Substitutions in a nanobody designed against an ArnR1-like winged helix-turn-helix protein

The target was an ArnR1-like winged helix-turn-helix domain-containing protein from Geoglobus ahangari.

Target sequence: MLSGNALKVLNLINENVNEFEKLRKSTRLPEKILSGIIEELKNGEFIVEEGNSYKITKKGIEELKKLKI

Starting nanobody, numbered sequentially along the chain: QVQLVESGGGLVQAGGSLRLSCAASGSIFFLLVMGWYRQAPGKQREVVATSIGTLILRYADSVKGRFTISRDNDKNTVDLQMNNLKPEDTADYYCRALDLDPGGSEYHYWGQGTQVTVSS

Backbone model:
Amino acid sequence: MLSGNALKVLNLINENVNEFEKLRKSTRLPEKILSGIIEELKNGEFIVEEGNSYKITKKGIEELKKLKI
Amino acid sequence: QVQLVESGGGLVQAGGSLRLSCAASGSIFFLLVMGWYRQAPGKQREVVATSIGTLILRYADSVKGRFTISRDNDKNTVDLQMNNLKPEDTADYYCRALDLDPGGSEYHYWGQGTQVTVSS
Repeated sequence: MLSGNALKVLNLINENVNEFEKLRKSTRLPEKILSGIIEELKNGEFIVEEGNSYKITKKGIEELKKLKI
Repeated sequence: QVQLVESGGGLVQAGGSLRLSCAASGSIFFLLVMGWYRQAPGKQREVVATSIGTLILRYADSVKGRFTISRDNDKNTVDLQMNNLKPEDTADYYCRALDLDPGGSEYHYWGQGTQVTVSS
């Protein structure tokens, strides 16, 4: 199960905040922490890296849809 | 802390339309889930519509096809367009937001509500 910060990062990528520096500014997370989240998302196949940006996968969208409020 | 302010409630005749708006302030980090709840007199508060970012998570069955949730993440607003209103839609409508801290603890925020009255 993804952490709260990982879910927020995944959602931001889905909303076109999809480059590392943009994510760092938006999340205000330390760079080491953000890098770890990005690797977690990539390894879980929730995102793919395309050039300098990230793109959410179908698996990533389905993970976001699991949230209920 | 996050503050939520609703607007747009009022009196409308059955069959009419109304647009509610909710503005969030105070948070620098993107709110994960935002949505609308309602509470009719003598009833429990129920979900109306929720979204994560611009992705729509759900609508209550009673409002599907009549209500539309929309969200502007740049402005941290969430709107509820209510069409073909019925007297049973009469309720206090509340904006709700969910945020998560790094450890996954949930922070829930509620607005003070806006009254919608649908006359027959």

All structures and outcomes described here were computed, and none came from a binding experiment.

The first variant carried Phe30Ile in the binder's CDR1, where phenylalanine lay against the target's Asn11 and Leu12. Predicted affinity was essentially unchanged, and the starting design remained the running best. Isoleucine kept the Leu12 contact but not the one with Asn11, suggesting that the aromatic ring was dispensable.

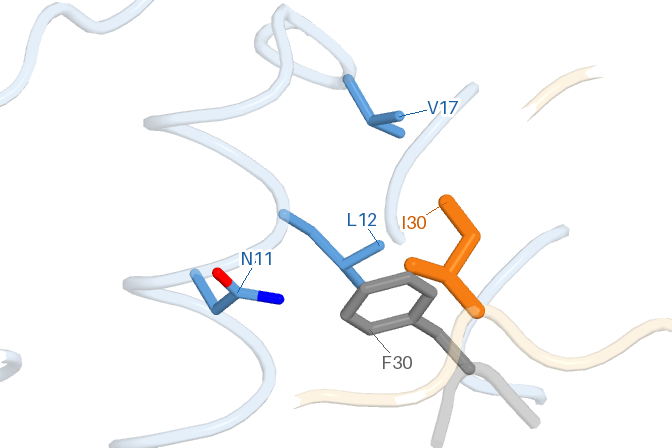
Phe30Ile near target Asn11, Leu12 and Val17, with the old side chain in gray, the new one in orange and target residues in blue. The close-ups each come from a single predicted structure, whose polar contacts are dashed; the text counts only contacts that most of the models share.

Gly53Tyr changed a CDR2 glycine that only grazed Asn11 and Glu15 on a target helix. This variant was expected to be a weaker binder and was set aside. It had no reliable binding pose, so its contacts could not be assigned, but a large ring plausibly lacked room so close to the helix.

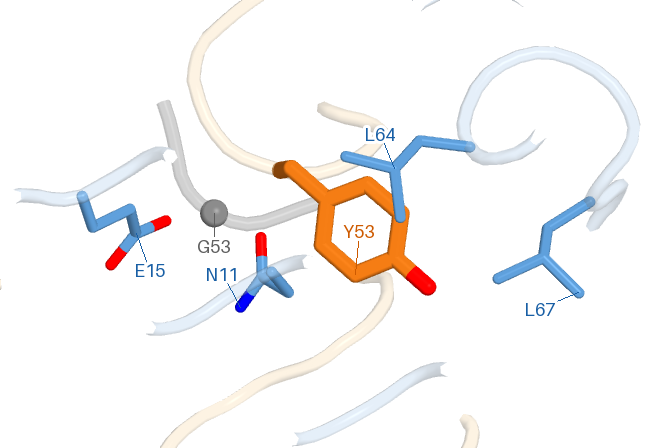
Gly53Tyr with target Asn11, Glu15, Leu64 and Leu67.

Gly53Ser placed a small hydroxyl-bearing side chain at the same position, beside target Asn11 and Glu15. Predicted affinity stayed about level, and the substitution was not kept. Serine hydrogen-bonded to both residues and also rested against Glu15. Nearby, binder Leu55 gained contact with target Asn14 and Glu15, and binder Ile56 with target Leu64, while binder Ile52 left target Asn11 and Leu64. These gains and losses may have offset each other.

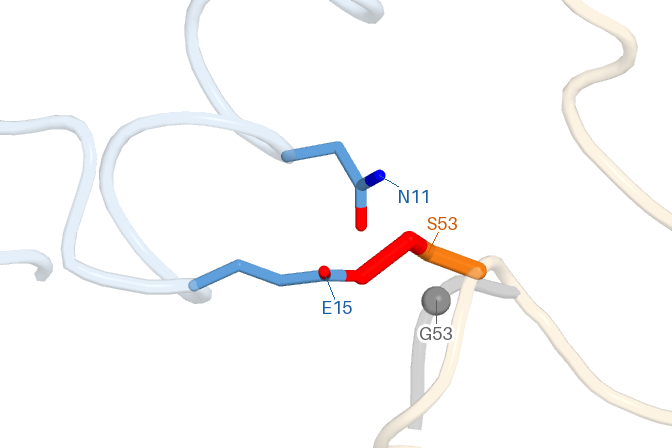
Gly53Ser with target Asn11 and Glu15.

In CDR3, Gly103Asp replaced a residue that had no consistent contact with the target. The variant was expected to bind about as well as the running best and was not adopted. Aspartate found no partner either, which probably explained why its charge mattered little. Elsewhere, binder Phe29 lost contact with target Lys8, as did binder Phe30 with target Asn11.

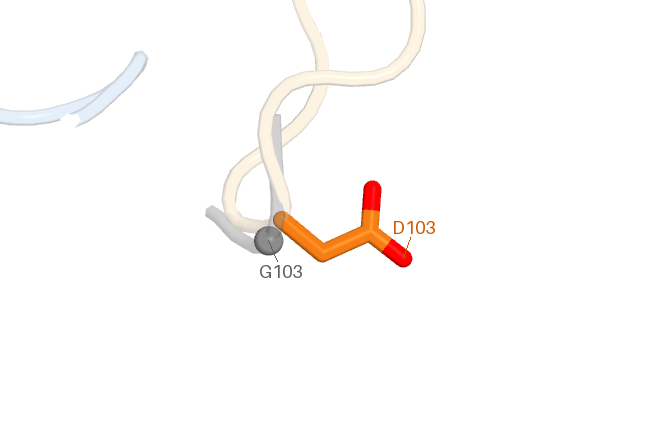
Gly103Asp, with no target residue close enough to be drawn.

Gly53Leu introduced a branched hydrophobic side chain where the binder's glycine skirted target Asn11 and Glu15. Predicted affinity was lower, so glycine stayed. As with tyrosine, no dependable pose emerged. Since serine had been tolerated, excess bulk next to these polar residues was a likely cause.

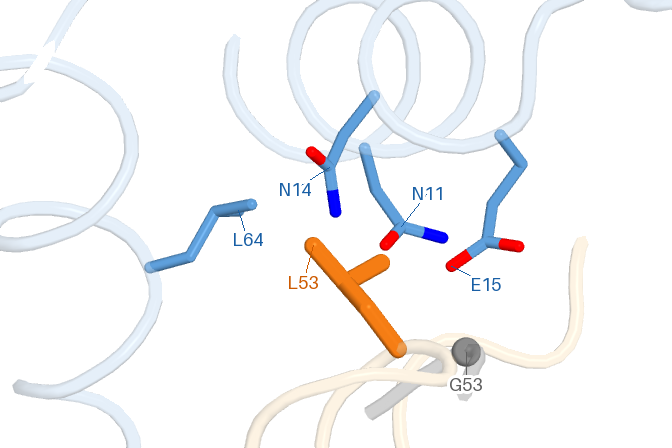
Gly53Leu laid onto the earlier design's pose, with target Asn11, Asn14, Glu15 and Leu64.

Ile28Pro altered a CDR1 residue in marginal contact with the target's Arg28. There was no appreciable change in predicted affinity, and the running best stood. Proline made no lasting target contact. Binder Phe30 exchanged its packing against target Asn11 for a backbone hydrogen bond to it, and binder Phe29 lost target Lys8 and Thr27. This stretch of the loop apparently could rearrange at little cost.

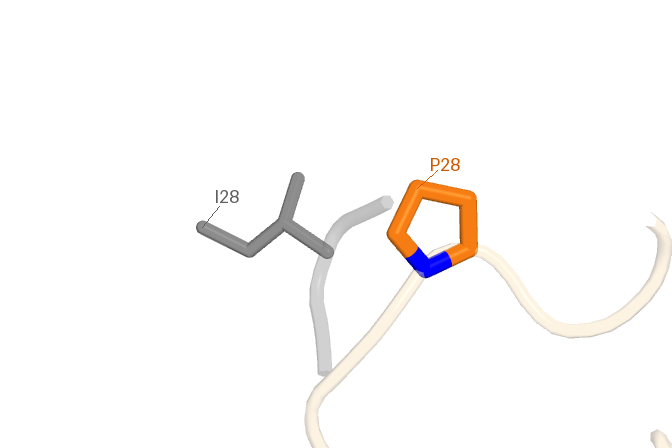
Ile28Pro with the old binder laid onto the new pose and no target residue near enough to be drawn.

Phe30Gly removed the binder side chain that covered target Asn11 and Leu12. The variant was expected to be neither a stronger nor a weaker binder, and it was not carried forward. Glycine only brushed target Lys8. In CDR2, Leu57 gained contact with target Lys65, while Thr54 lost a hydrogen bond to target Glu15. Together with the isoleucine result, this suggested that the side chain at position 30 contributed little overall.

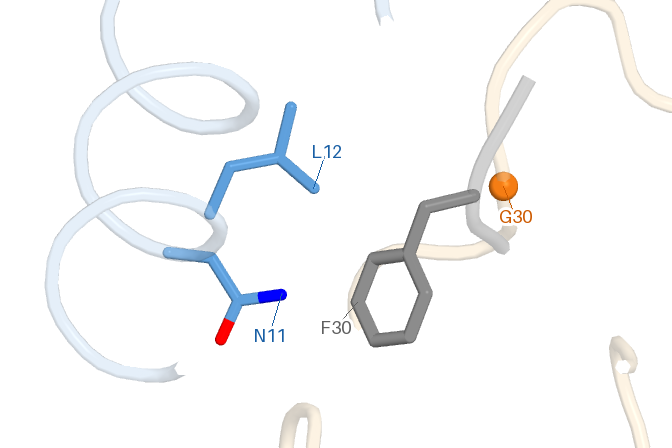
Phe30Gly with target Asn11 and Leu12.

Gly53Asp put a carboxylate on the CDR2 residue lying just within reach of target Asn11 and Glu15. A weaker binder was predicted, and the variant was dropped. Its placement on the target was uncertain. Aspartate is larger than serine and shares the negative charge of Glu15, so crowding, repulsion or both may have been responsible.

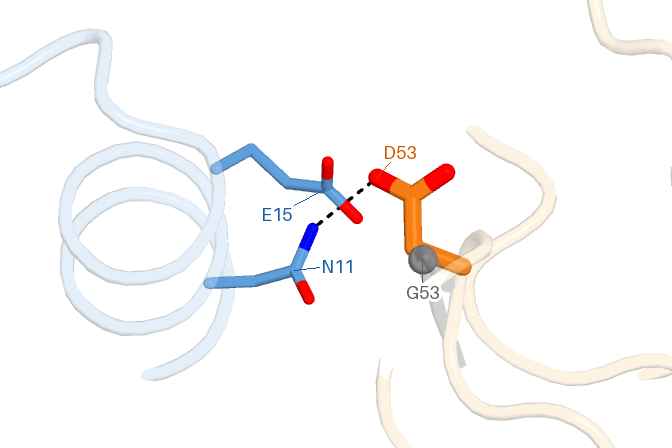
Gly53Asp with target Asn11 and Glu15.

Asp99Trp replaced a CDR3 aspartate that formed a salt bridge with the target's Lys8. Predicted affinity was lower than that of the running best, which was retained. The variant could not be positioned with confidence. Tryptophan both removed the complementary charge and added considerable bulk, and this substitution alone could not separate the two effects.

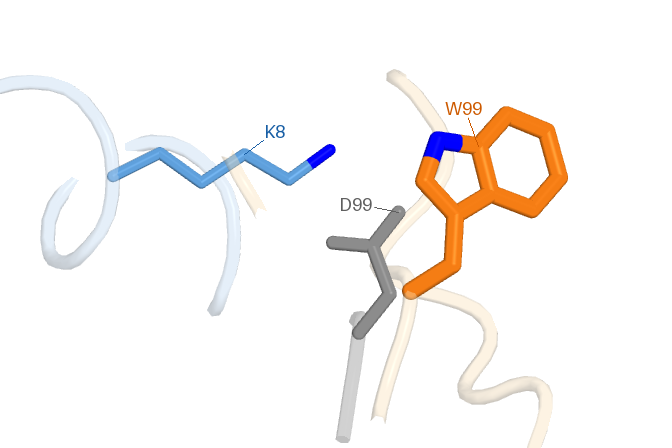
Asp99Trp with target Lys8.

Gly53Pro exchanged the flexible glycine near target Asn11 and Glu15 for a compact, rigid ring. Predicted affinity was comparable to that of the running best, and proline was not kept. It sat against Asn11. New contacts joined binder Tyr37 to target Ile69 and binder Leu57 to target Lys65, and binder Thr54 hydrogen-bonded to target Asn14. Binder Phe29 lost target Lys8 and Thr27, and binder Phe30 lost target Asn11. Position 53 thus seemed to accept small, uncharged residues without requiring the flexibility of glycine.

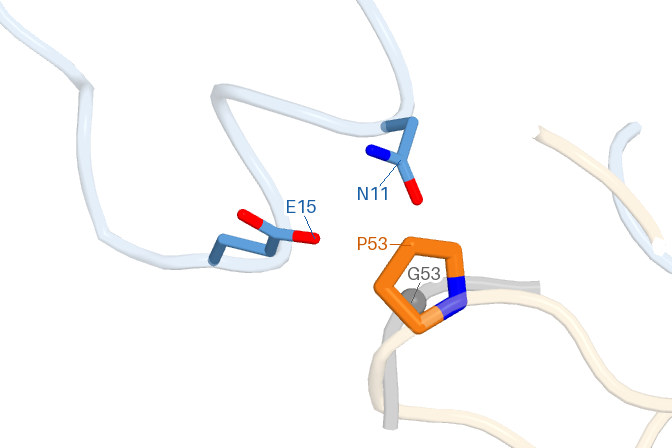
Gly53Pro with target Asn11 and Glu15.

Leu32Met changed a CDR1 leucine nestled among target Leu7, Lys8, Asn11 and Leu67. The variant was expected to bind with similar strength and did not displace the running best. Methionine held no stable target contact, and the binder's Phe29 and Phe30 again lost contacts. Binder Leu31 and Leu57 reached target Leu12 and Leu67, respectively. This new hydrophobic packing may have compensated, although the contacts did not fully explain the tolerance.

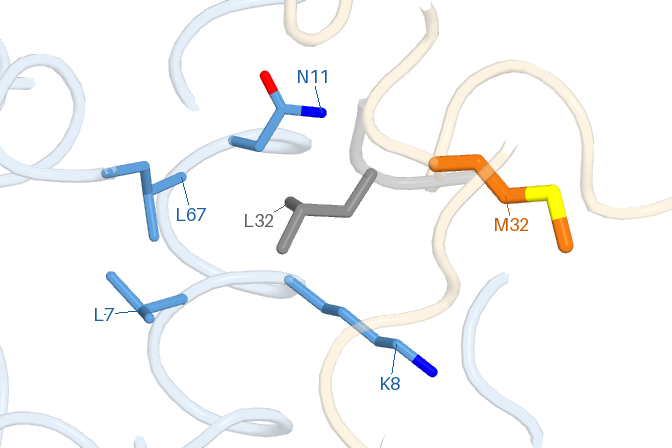
Leu32Met with target Leu7, Lys8, Asn11 and Leu67.

Phe30Leu substituted an aliphatic side chain for the binder's ring over target Asn11 and Leu12. Once more, predicted affinity hardly moved, and phenylalanine was retained. Leucine lacked the original packing but made a backbone hydrogen bond to target Lys8. The similar results for isoleucine, glycine and leucine pointed to a permissive position.

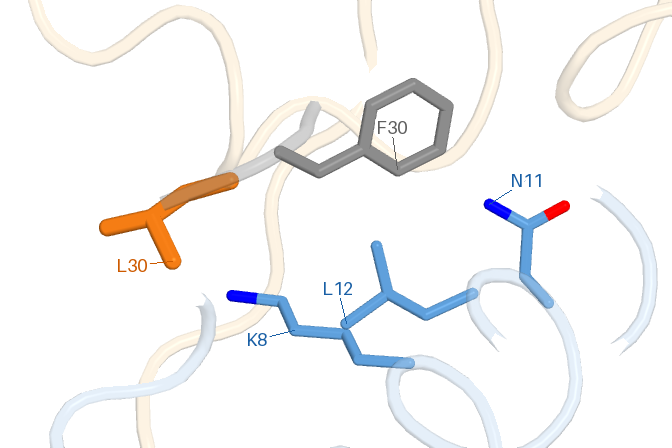
Phe30Leu with target Lys8, Asn11 and Leu12.

Ile28Tyr placed a larger, polar aromatic residue where the binder's isoleucine lightly touched target Arg28. An equally strong binder, approximately, was predicted, so the running best did not change. Tyrosine hydrogen-bonded to that arginine, and binder Leu31 met target Leu12, but binder Phe29 lost target Lys8 and Thr27 and binder Phe30 lost target Asn11. A hydrogen bond at the edge of the interface probably offered little net gain.

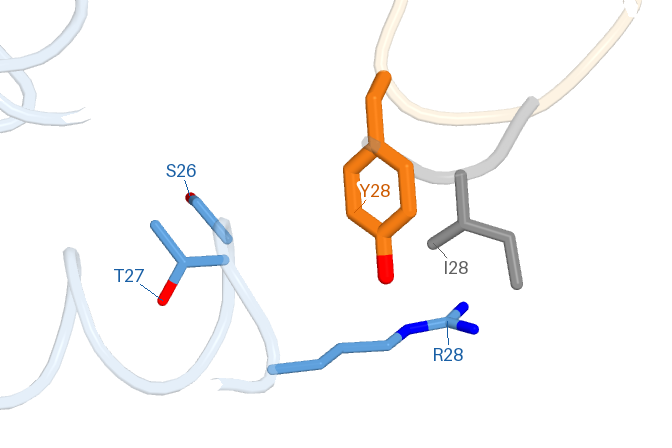
Ile28Tyr with target Ser26, Thr27 and Arg28.

Ile28Val shortened the same binder side chain, which had only a glancing contact with target Arg28. Predicted affinity remained much the same, and the variant was not pursued. Valine had no persistent partner. Binder Leu57 gained target Lys65, and binder Phe29 lost target Lys8. As with proline and tyrosine, the result was consistent with a peripheral role for position 28.

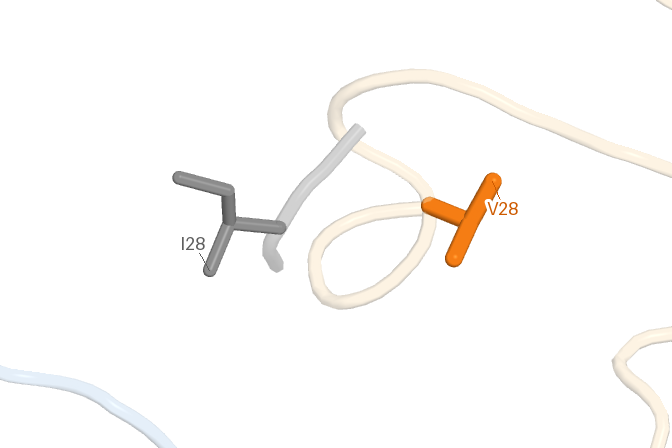
Ile28Val with the old binder laid onto the new pose and no target residue within drawing range.

Arg58Leu replaced a CDR2 arginine that made no regular contact with the target. Predicted affinity was much higher, and this variant became the running best. The binding pose shifted, and leucine packed against target Lys65, in a helix, and Lys68, in the tail beyond it. Other CDR2 residues gained contacts: Ile52 with target Lys65, Leu55 with target Glu15, and Ile56 with target Ile61. In CDR1, Phe29 lost target Lys8 and Thr27, and Phe30 lost target Asn11. Arginine had probably been disfavored near the positively charged lysines, whereas leucine could lie along their hydrocarbon stems and let CDR2 settle onto the helix.

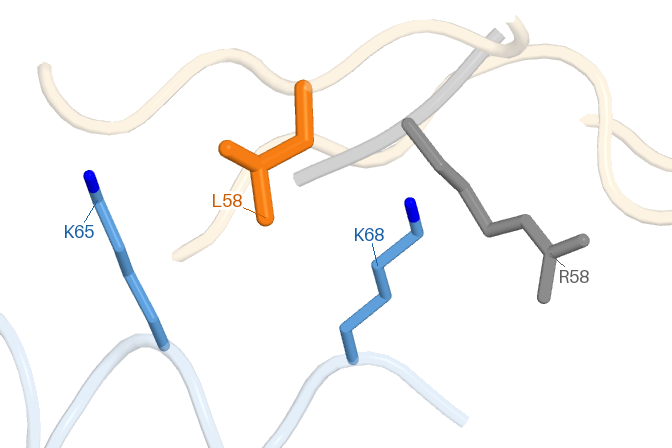
Arg58Leu with target Lys65 and Lys68.

On this background, Leu100Ile changed a CDR3 residue that packed against target Gly4 and Lys8. The variant was expected to be a stronger binder and became the running best, carrying both substitutions. Isoleucine kept the Gly4 contact but not the one with Lys8, and binder Thr50 gained contact with target Lys68. Branching closer to the backbone may have suited the helix surface at Gly4, which has no side chain, but the contacts gave no clear explanation.

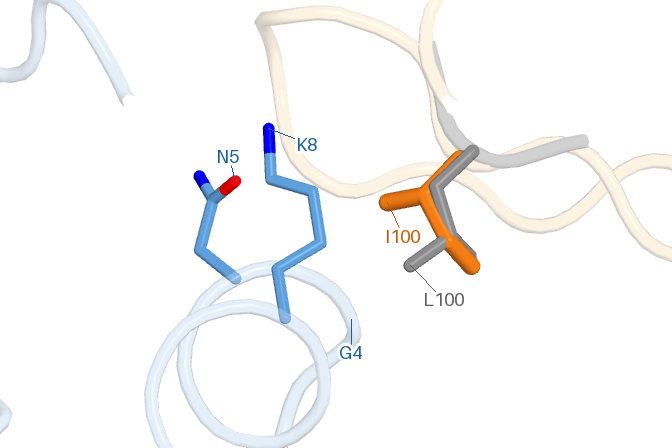
Leu100Ile with target Gly4, Asn5 and Lys8.

Gly103Ser modified a CDR3 glycine that, in the running best, just reached target Asn5. Predicted affinity showed no clear difference, and glycine was kept. Serine touched Asn5 just as lightly, so the hydroxyl apparently added no useful interaction.

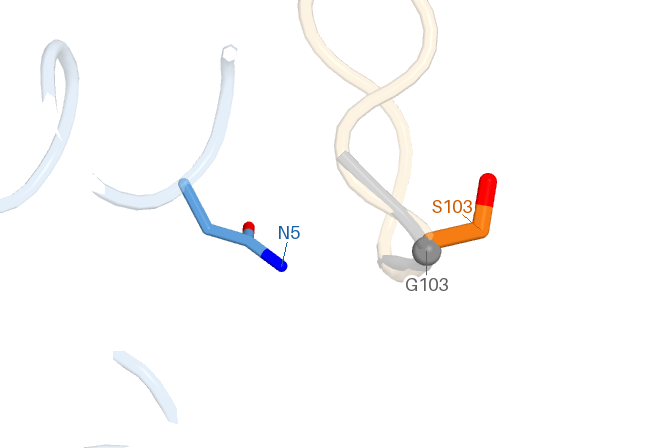
Gly103Ser with target Asn5.

The best design overall combined Arg58Leu and Leu100Ile. It had a confidently modelled interface and was expected to be a much stronger binder than the starting nanobody.

Final sequence: QVQLVESGGGLVQAGGSLRLSCAASGSIFFLLVMGWYRQAPGKQREVVATSIGTLILLYADSVKGRFTISRDNDKNTVDLQMNNLKPEDTADYYCRALDIDPGGSEYHYWGQGTQVTVSS

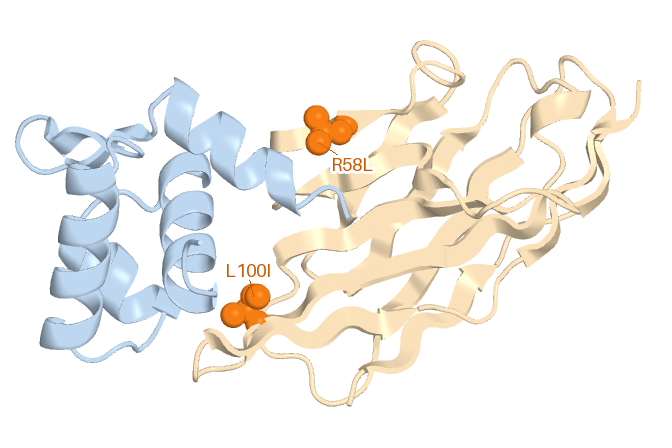
The final complex, with the target in pale blue, the binder in pale orange and the side chains changed by Arg58Leu and Leu100Ile as orange spheres.

The predictions favored hydrophobic coverage of the target's C-terminal helix and tail. In the final model, binder Ile52, Ile56 and Leu58 together covered target Ile61, Leu64, Lys65, Leu67 and Lys68, and uncharged, aliphatic leucine in place of arginine at 58 gave the largest predicted gain. Binder Val33 and Thr50 added packing on target Leu67 and Lys68, respectively. Binder Tyr37 and Arg96 held target Ile69, with the tyrosine hydrogen-bonding to its backbone. Along the target's N-terminal helix, isoleucine was preferred to leucine at binder position 100, against Gly4. Binder Leu32 lay on target Leu7, Asn11 and Leu67, binder Thr54 hydrogen-bonded to target Glu15, and binder Pro102 made a backbone hydrogen bond to target Asn5. Of these supporting positions only 32 was varied, and it tolerated methionine.

The predictions also favored a small, uncharged residue at binder position 53, where glycine, serine and proline were comparable and tyrosine, leucine and aspartate were disfavored. Tryptophan in place of binder Asp99 was likewise disfavored in the starting design, although the salt bridge to target Lys8 was not among the final contacts. Binder positions 28, 30 and 103 accepted every residue tried without a predicted benefit. Overall, the models favored aliphatic side chains rather than positive charge facing target Lys65 and Lys68, and little bulk or negative charge at the binder position closest to both Asn11 and Glu15 of the target.